Biochemist: The target is a DUF655 domain-containing protein from unclassified Thermoplasmata.

Target sequence: MEDYAFIVDYLPQGRADLDIRSPLAYAVGEANFTLLSLQAKRDAPLAIGERVYIGKDFSLRAKIEKVNARVAYNDLTATAKLELPNVIHIMIKANEKRFIDFVNNAQPISLRFHVLDLLPGLGKKRLPIITGERRKGAFASFDDINSRTKIPMDKLIAKRIEQELMNPDEKYRLFVPSDRK

Starting binder: MSERERIRRELEEIADIVFFTGRDIYERLEDLYYRTGGDGDIERAMDILMNSFQRIYAILMRAIRRAQ

The two are predicted to dock like this:
Amino acid sequence: MEDYAFIVDYLPQGRADLDIRSPLAYAVGEANFTLLSLQAKRDAPLAIGERVYIGKDFSLRAKIEKVNARVAYNDLTATAKLELPNVIHIMIKANEKRFIDFVNNAQPISLRFHVLDLLPGLGKKRLPIITGERRKGAFASFDDINSRTKIPMDKLIAKRIEQELMNPDEKYRLFVPSDRK
Amino acid sequence: MSERERIRRELEEIADIVFFTGRDIYERLEDLYYRTGGDGDIERAMDILMNSFQRIYAILMRAIRRAQ
């Protein structure tokens, strides 16, 4: 369930090709990166990257009238797809501790597979560097990871989230829960 | 640095060695398994290595938690 979302596209005139005449927005949920179609309130302009309340306390919904539906990546507009990587990166930086805890607690699942192997571009040579530095002391921030390992962990995590959003059949999901029950 | 912390760091180092060395061995066995058309002795060695890793790593993690 998403209480907050970040805007990736805003269409104040809706989408005529979908017979939608109300103000329309596409957004990413803060907790689970859920892709959402939103009805915006009239005369409440939204900016790409803006954080909005969409939770069950309707008195707190300042700019959003309702949540229309969950959407798939391919249902997003070209603008939303273009903006998605940057908005994801903003979301990661806004909740840094969550992702630093992920890196600090990541462990092997089996001899074939370390959780961090799922991060794109990490590579086999960089993984021992991360675990070695982590032994010396837990990472405090993305900047701490970068200074100690030269790995832009925030960018790798952002790319992984984007990949999970684009590929609904991804076998191993780190950040974007499966929509299957 | 306390003796407890020194022990914890040494156990963490051993756990990393077990994983990285075990993965290298497993990958090399797996390559040979396919190049031999599925040799049964290689397959048995891979299964034993995988199962042993799971057990050893879990025990080491418990010991690390106790040393904190």

Structural biologist: All structures and effects on binding here are computed, so they are plausible guesses rather than measurements.

Biochemist: Does E13W/E27D render the binder less effective at binding the target?

Structural biologist: Yes, it is predicted to be less effective. In the binder's first helix, Trp13 rests against target Arg135 as Glu13 does, and the shorter Asp27 keeps the salt bridge to target Lys124. However, binder Arg9 and Arg23 lose their packing against target Lys136 and Leu111, respectively, which may explain the decline. The starting design remains our template.

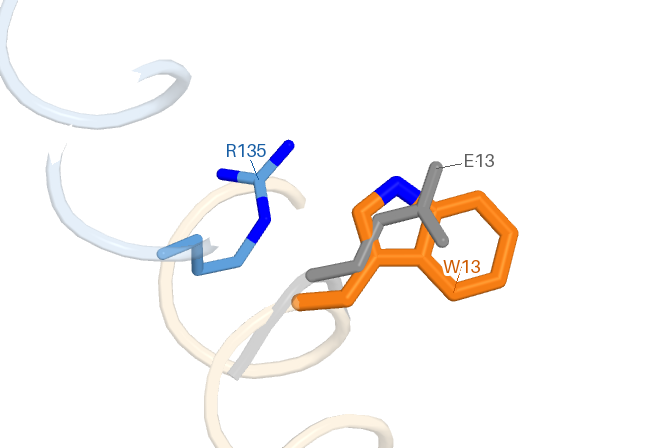
E13W beside target Arg135, with the old side chain gray, the new one orange and the target blue. Here and below, any dashes link polar atoms that lie close in one sampled model; only those that persist from model to model count as bonds in the text.

Biochemist: Does F20W/L49D disrupt the binder's association with the target?

Structural biologist: Yes, predicted association is severely disrupted, with no reliable bound arrangement. In the template, Phe20 lies against target Leu127, Pro128 and Thr131, while Leu49, on the second helix, meets target Leu111. A bulkier ring may fit badly, or a charge beside leucine may be costly.

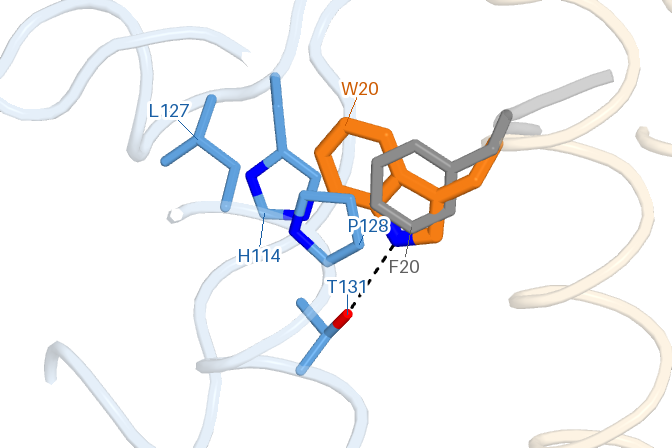
F20W with target His114, Leu127, Pro128 and Thr131.

Biochemist: I'd welcome your opinion on whether D16F/E27D/Q54R pushes affinity up or down.

Structural biologist: Far down, in the prediction, and the binder's placement becomes uncertain. Phenylalanine cannot reproduce Asp16's salt bridge to target Arg135, which is a plausible cause. But the mutant also shortens the partner of target Lys124 and puts arginine near target Ile109 and Ser110, so the blame may be shared.

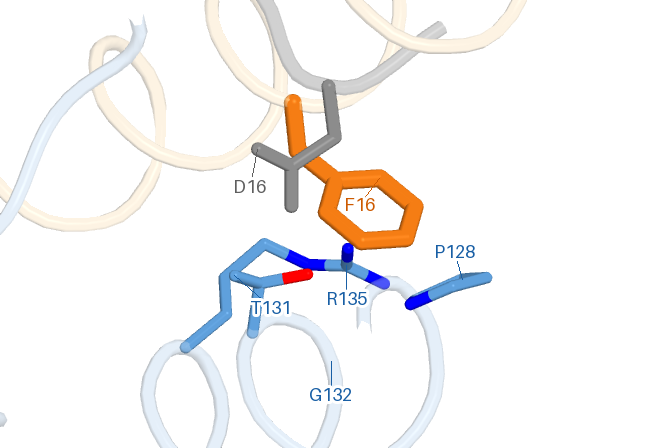
D16F with target Pro128, Thr131, Gly132 and Arg135.

Biochemist: What would you expect F19V/E27P/F53I to do to binding strength, if anything?

Structural biologist: Probably weaken it greatly; no dependable complex is predicted. The template's Phe19 and Phe53 both cover Pro108 and Leu111 in a target loop, and smaller, branched side chains may leave gaps. Proline also removes the salt bridge to target Lys124 and could distort the first helix.

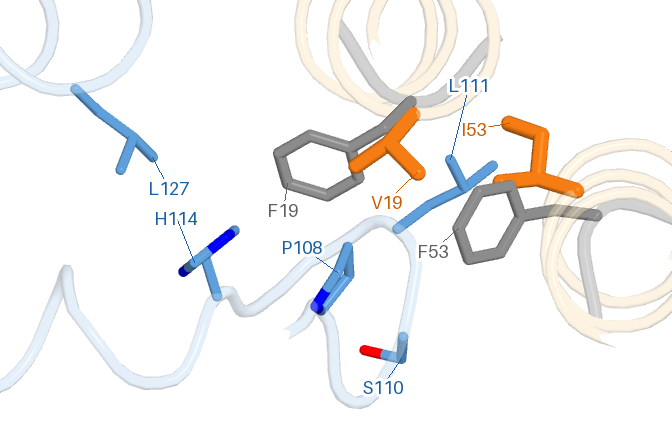
F19V/F53I overlaid on the template's pose, with target Pro108, Leu111 and His114.

Biochemist: Does F19Y/E27D/F53M tend to improve or spoil binding?

Structural biologist: It is predicted to spoil it badly, and the new contacts are too uncertain to read. Tyrosine adds a hydroxyl to the ring facing target His114, methionine replaces the ring beside target Ser110, and aspartate shortens the acid. The loop may demand a close fit, though no mutation is isolated here.

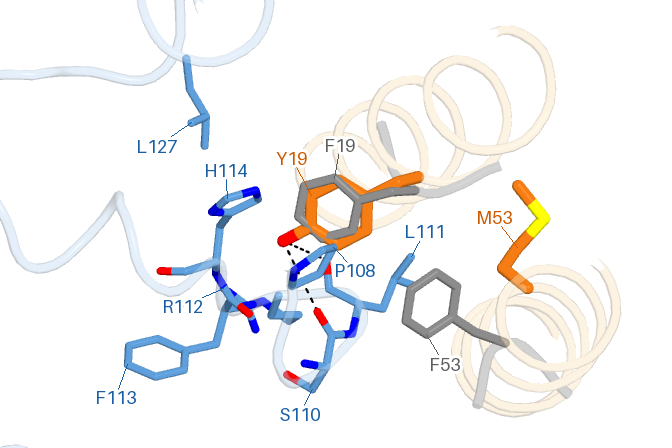
F19Y/F53M with target Pro108, Ser110, Leu111 and His114.

Biochemist: Does M50E/M61Q/A67L make the binder less effective?

Structural biologist: No, more effective by prediction, and this mutant becomes the template. On the second helix, Glu50 gives up methionine's contact with target Arg112 but stays against Ser110 and Leu111, adding a hydrogen bond to the latter's backbone. That may outweigh binder Arg23 losing touch with target Leu111. Binder residue 61 still only grazes target Gln107, and residue 67 makes no lasting contact.

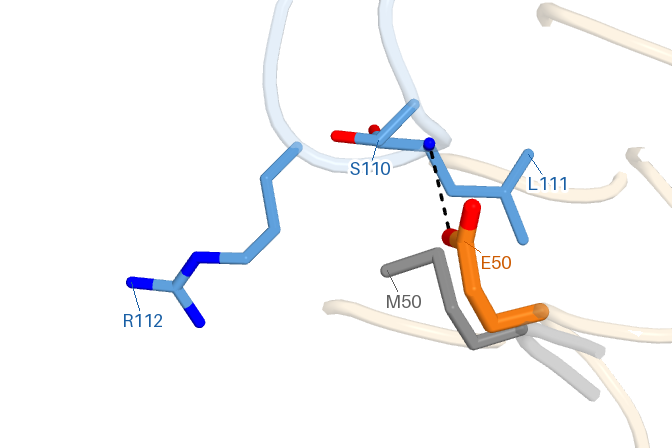
M50E with target Ser110, Leu111 and Arg112.

Biochemist: Does Q61M/A63L disrupt association?

Structural biologist: No, modelled association is essentially unaffected, so the template stays. Either side chain at binder position 61 merely brushes target Gln107, and neither at 63 engages the target. This suggests Gln61 contributes little to the preceding gain.

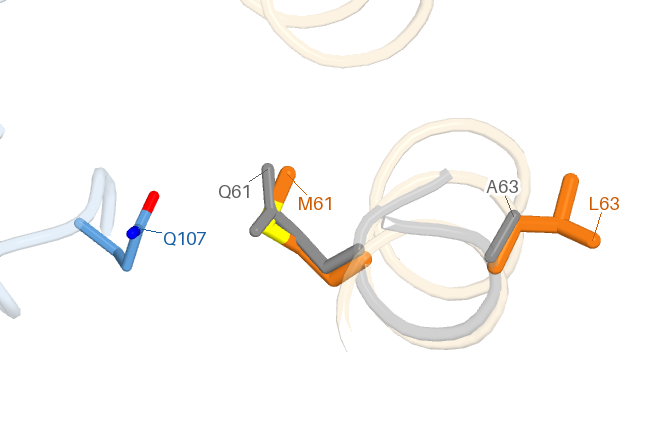
Q61M/A63L with target Gln107.

Biochemist: In your opinion, does E50L push affinity up or down?

Structural biologist: Sharply down, as computed. Leucine touches target Leu111 and Arg112 but cannot form glutamate's hydrogen bond, and binder Gln54 loses its own bond to the backbone of target Ile109. Together with the earlier methionine replacement, this suggests the loop's backbone favors a polar partner here.

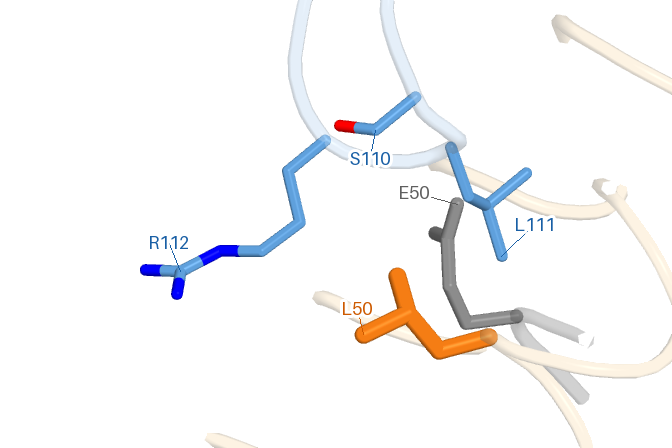
E50L with target Ser110, Leu111 and Arg112.

Biochemist: What do you expect Y34E to do to binding?

Structural biologist: Probably strengthen it, according to the prediction, so Glu34 joins the template. Neither tyrosine nor glutamate at this first-helix position holds a steady contact with the target, so the contacts don't explain the gain.

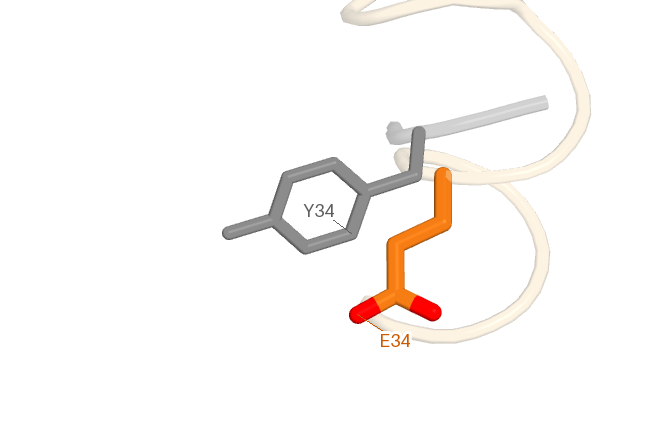
Y34E, with no target residue near enough to draw.

Biochemist: Could you tell me whether F19I improves or spoils binding?

Structural biologist: It spoils predicted binding considerably. Isoleucine still reaches target Pro108 and Leu111 but misses His114. Binder Glu50 abandons target Ser110 and the Leu111 backbone to pair with target Arg112, which loses its bridge to binder Glu30. The broad ring may therefore support the surrounding polar contacts too.

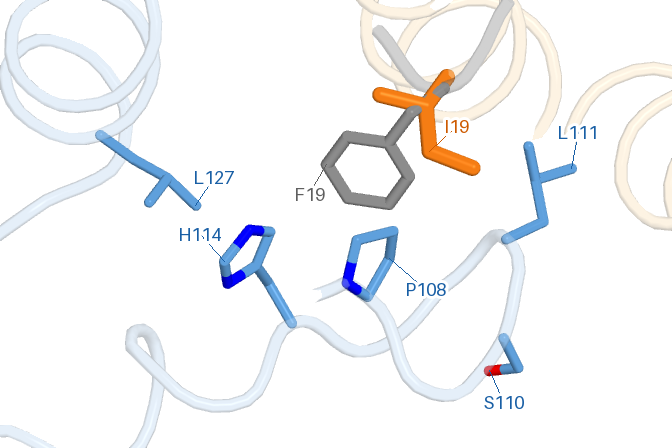
F19I with target Pro108, Leu111 and His114.

Biochemist: Does F19Q leave the binder less effective?

Structural biologist: Yes, far less effective in the model. Glutamine touches target Pro108 and hydrogen-bonds to the backbone of Ser110 and Leu111, but loses the ring's packing against Leu111 and His114. Binder Glu50 again replaces Glu30 at target Arg112. New hydrogen bonds apparently cannot compensate for the missing ring.

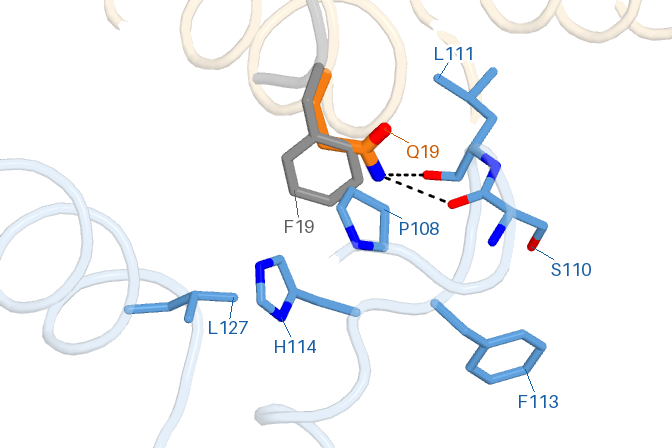
F19Q with target Pro108, Ser110, Leu111 and His114.

Biochemist: Does F20L disrupt association with the target?

Structural biologist: Yes, association is predicted to suffer. Leucine retains target Pro128 but loses Leu127 and Thr131, and binder Arg9 no longer leans on target Lys136. Hydrophobicity alone seems insufficient to span this patch of target helix.

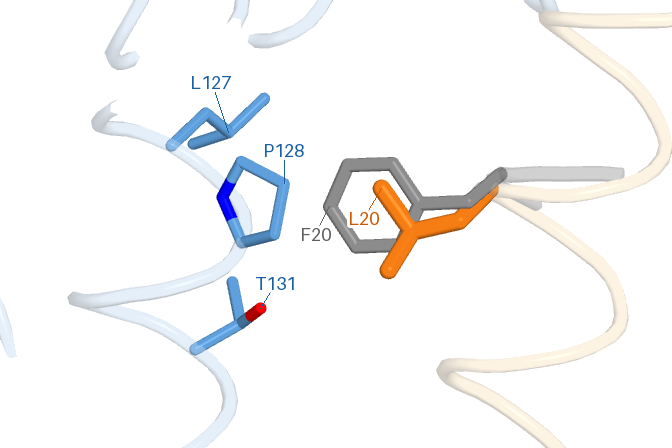
F20L with target Leu127, Pro128 and Thr131.

Biochemist: Would you say F20N moves affinity up or down?

Structural biologist: Down, by prediction. Small, polar asparagine only skims target Pro128 and leaves the rest of the patch. As with leucine, lost coverage is the likely cause, so the template keeps Phe20.

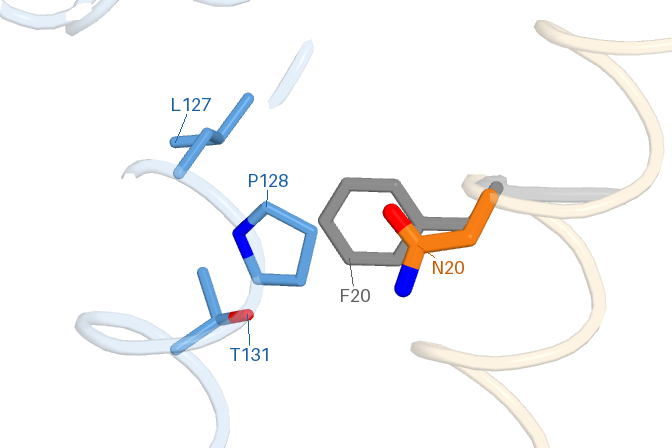
F20N with target Leu127, Pro128 and Thr131.

Biochemist: What should R9Y/F53V/Q54L do to the strength of binding?

Structural biologist: I expect it to weaken it greatly. Tyr9 lies against target Arg135 and Lys136 without arginine's hydrogen bond to the Lys136 backbone. Val53 keeps target Leu111 but loses Pro108 and Ser110. Leu54 trades the bond to target Ile109 for contact with Ser110, which binder Glu50 releases. Any of these losses could matter.

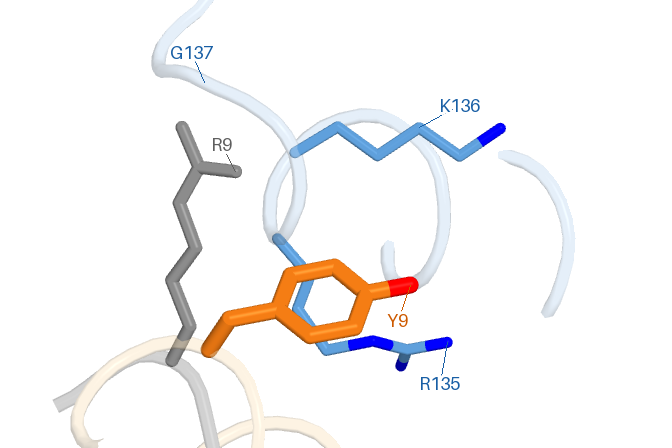
R9Y with target Arg135, Lys136 and Gly137.

Biochemist: Does E30R/F53L tend to improve binding or spoil it?

Structural biologist: It spoils modelled binding severely. Arg30 turns a salt bridge with target Arg112 into a close meeting of positive charges, while Leu53 keeps only target Leu111. Binder Leu49 also leaves that leucine, and Glu50 exchanges its backbone bond for a bridge to target Arg112. Repulsion and poorer packing may both contribute.

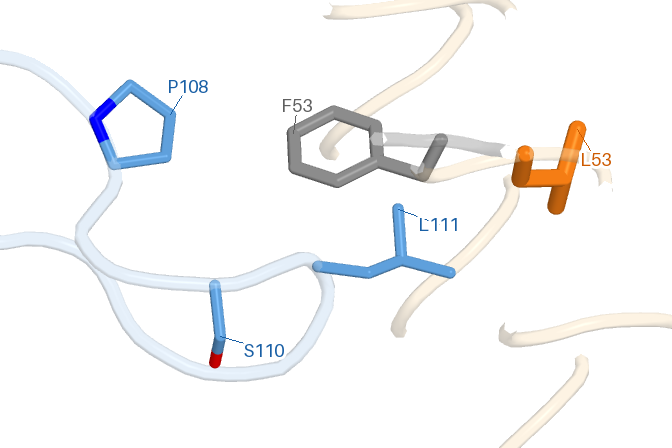
F53L with target Pro108, Ser110 and Leu111.

Biochemist: Does E27M/A45L render the binder less effective?

Structural biologist: No, it is predicted to be more effective, and both mutations enter the template. Met27 gives up the salt bridge to target Lys124 and settles against target Arg112, perhaps along its hydrocarbon stem. Binder residue 45, on the second helix, has no persistent target contact before or after, but its contribution cannot be excluded.

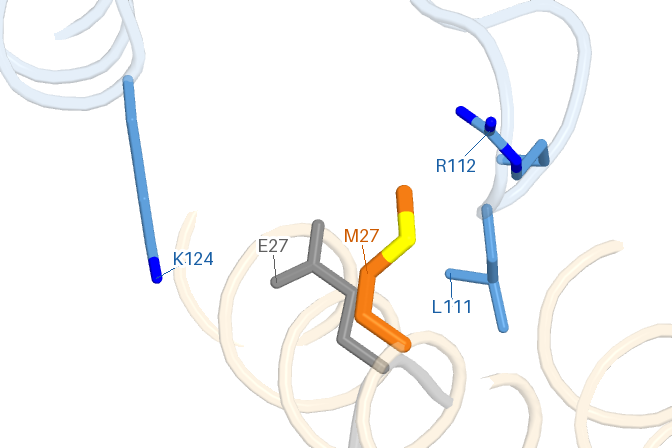
E27M with target Leu111, Arg112 and Lys124.

Biochemist: Which design comes out best overall?

Structural biologist: The one carrying E27M/Y34E/A45L/M50E/M61Q/A67L, which is predicted to bind far better than the starting design.

Its sequence is: MSERERIRRELEEIADIVFFTGRDIYMRLEDLYERTGGDGDIERLMDILENSFQRIYAILQRAIRRLQ

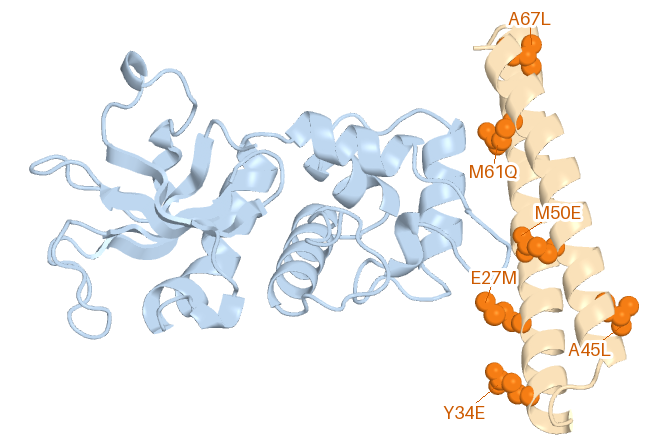
The final complex, with the target pale blue, the binder pale orange and side chains differing from the start as orange spheres.

Biochemist: What does this target want from a binder?

Structural biologist: The predictions favor phenylalanine at binder positions 19 and 53, covering the target loop around Pro108 and Leu111, and at position 20, spanning target Leu127, Pro128 and Thr131. Single mutations support Phe19 and Phe20, whereas the case for Phe53 rests on combinations. Binder Tyr26, Leu49 and Tyr57 complete the packing around the loop.

Beside that core, they favor side chains that hydrogen-bond to the target's backbone: binder Glu50 to Leu111, Gln54 to Ile109 and Arg9 to Lys136. The best design also pairs binder Asp16, Arg23 and Glu30 with target Arg135, Asp117 and Arg112, respectively. Binder Met27 is favored together with Leu45, and Glu34 helps for reasons that remain unclear.

The predictions argue against shrinking the central rings or putting leucine at binder position 50. More tentatively, they discourage a charge at position 49 or a positive side chain facing target Arg112.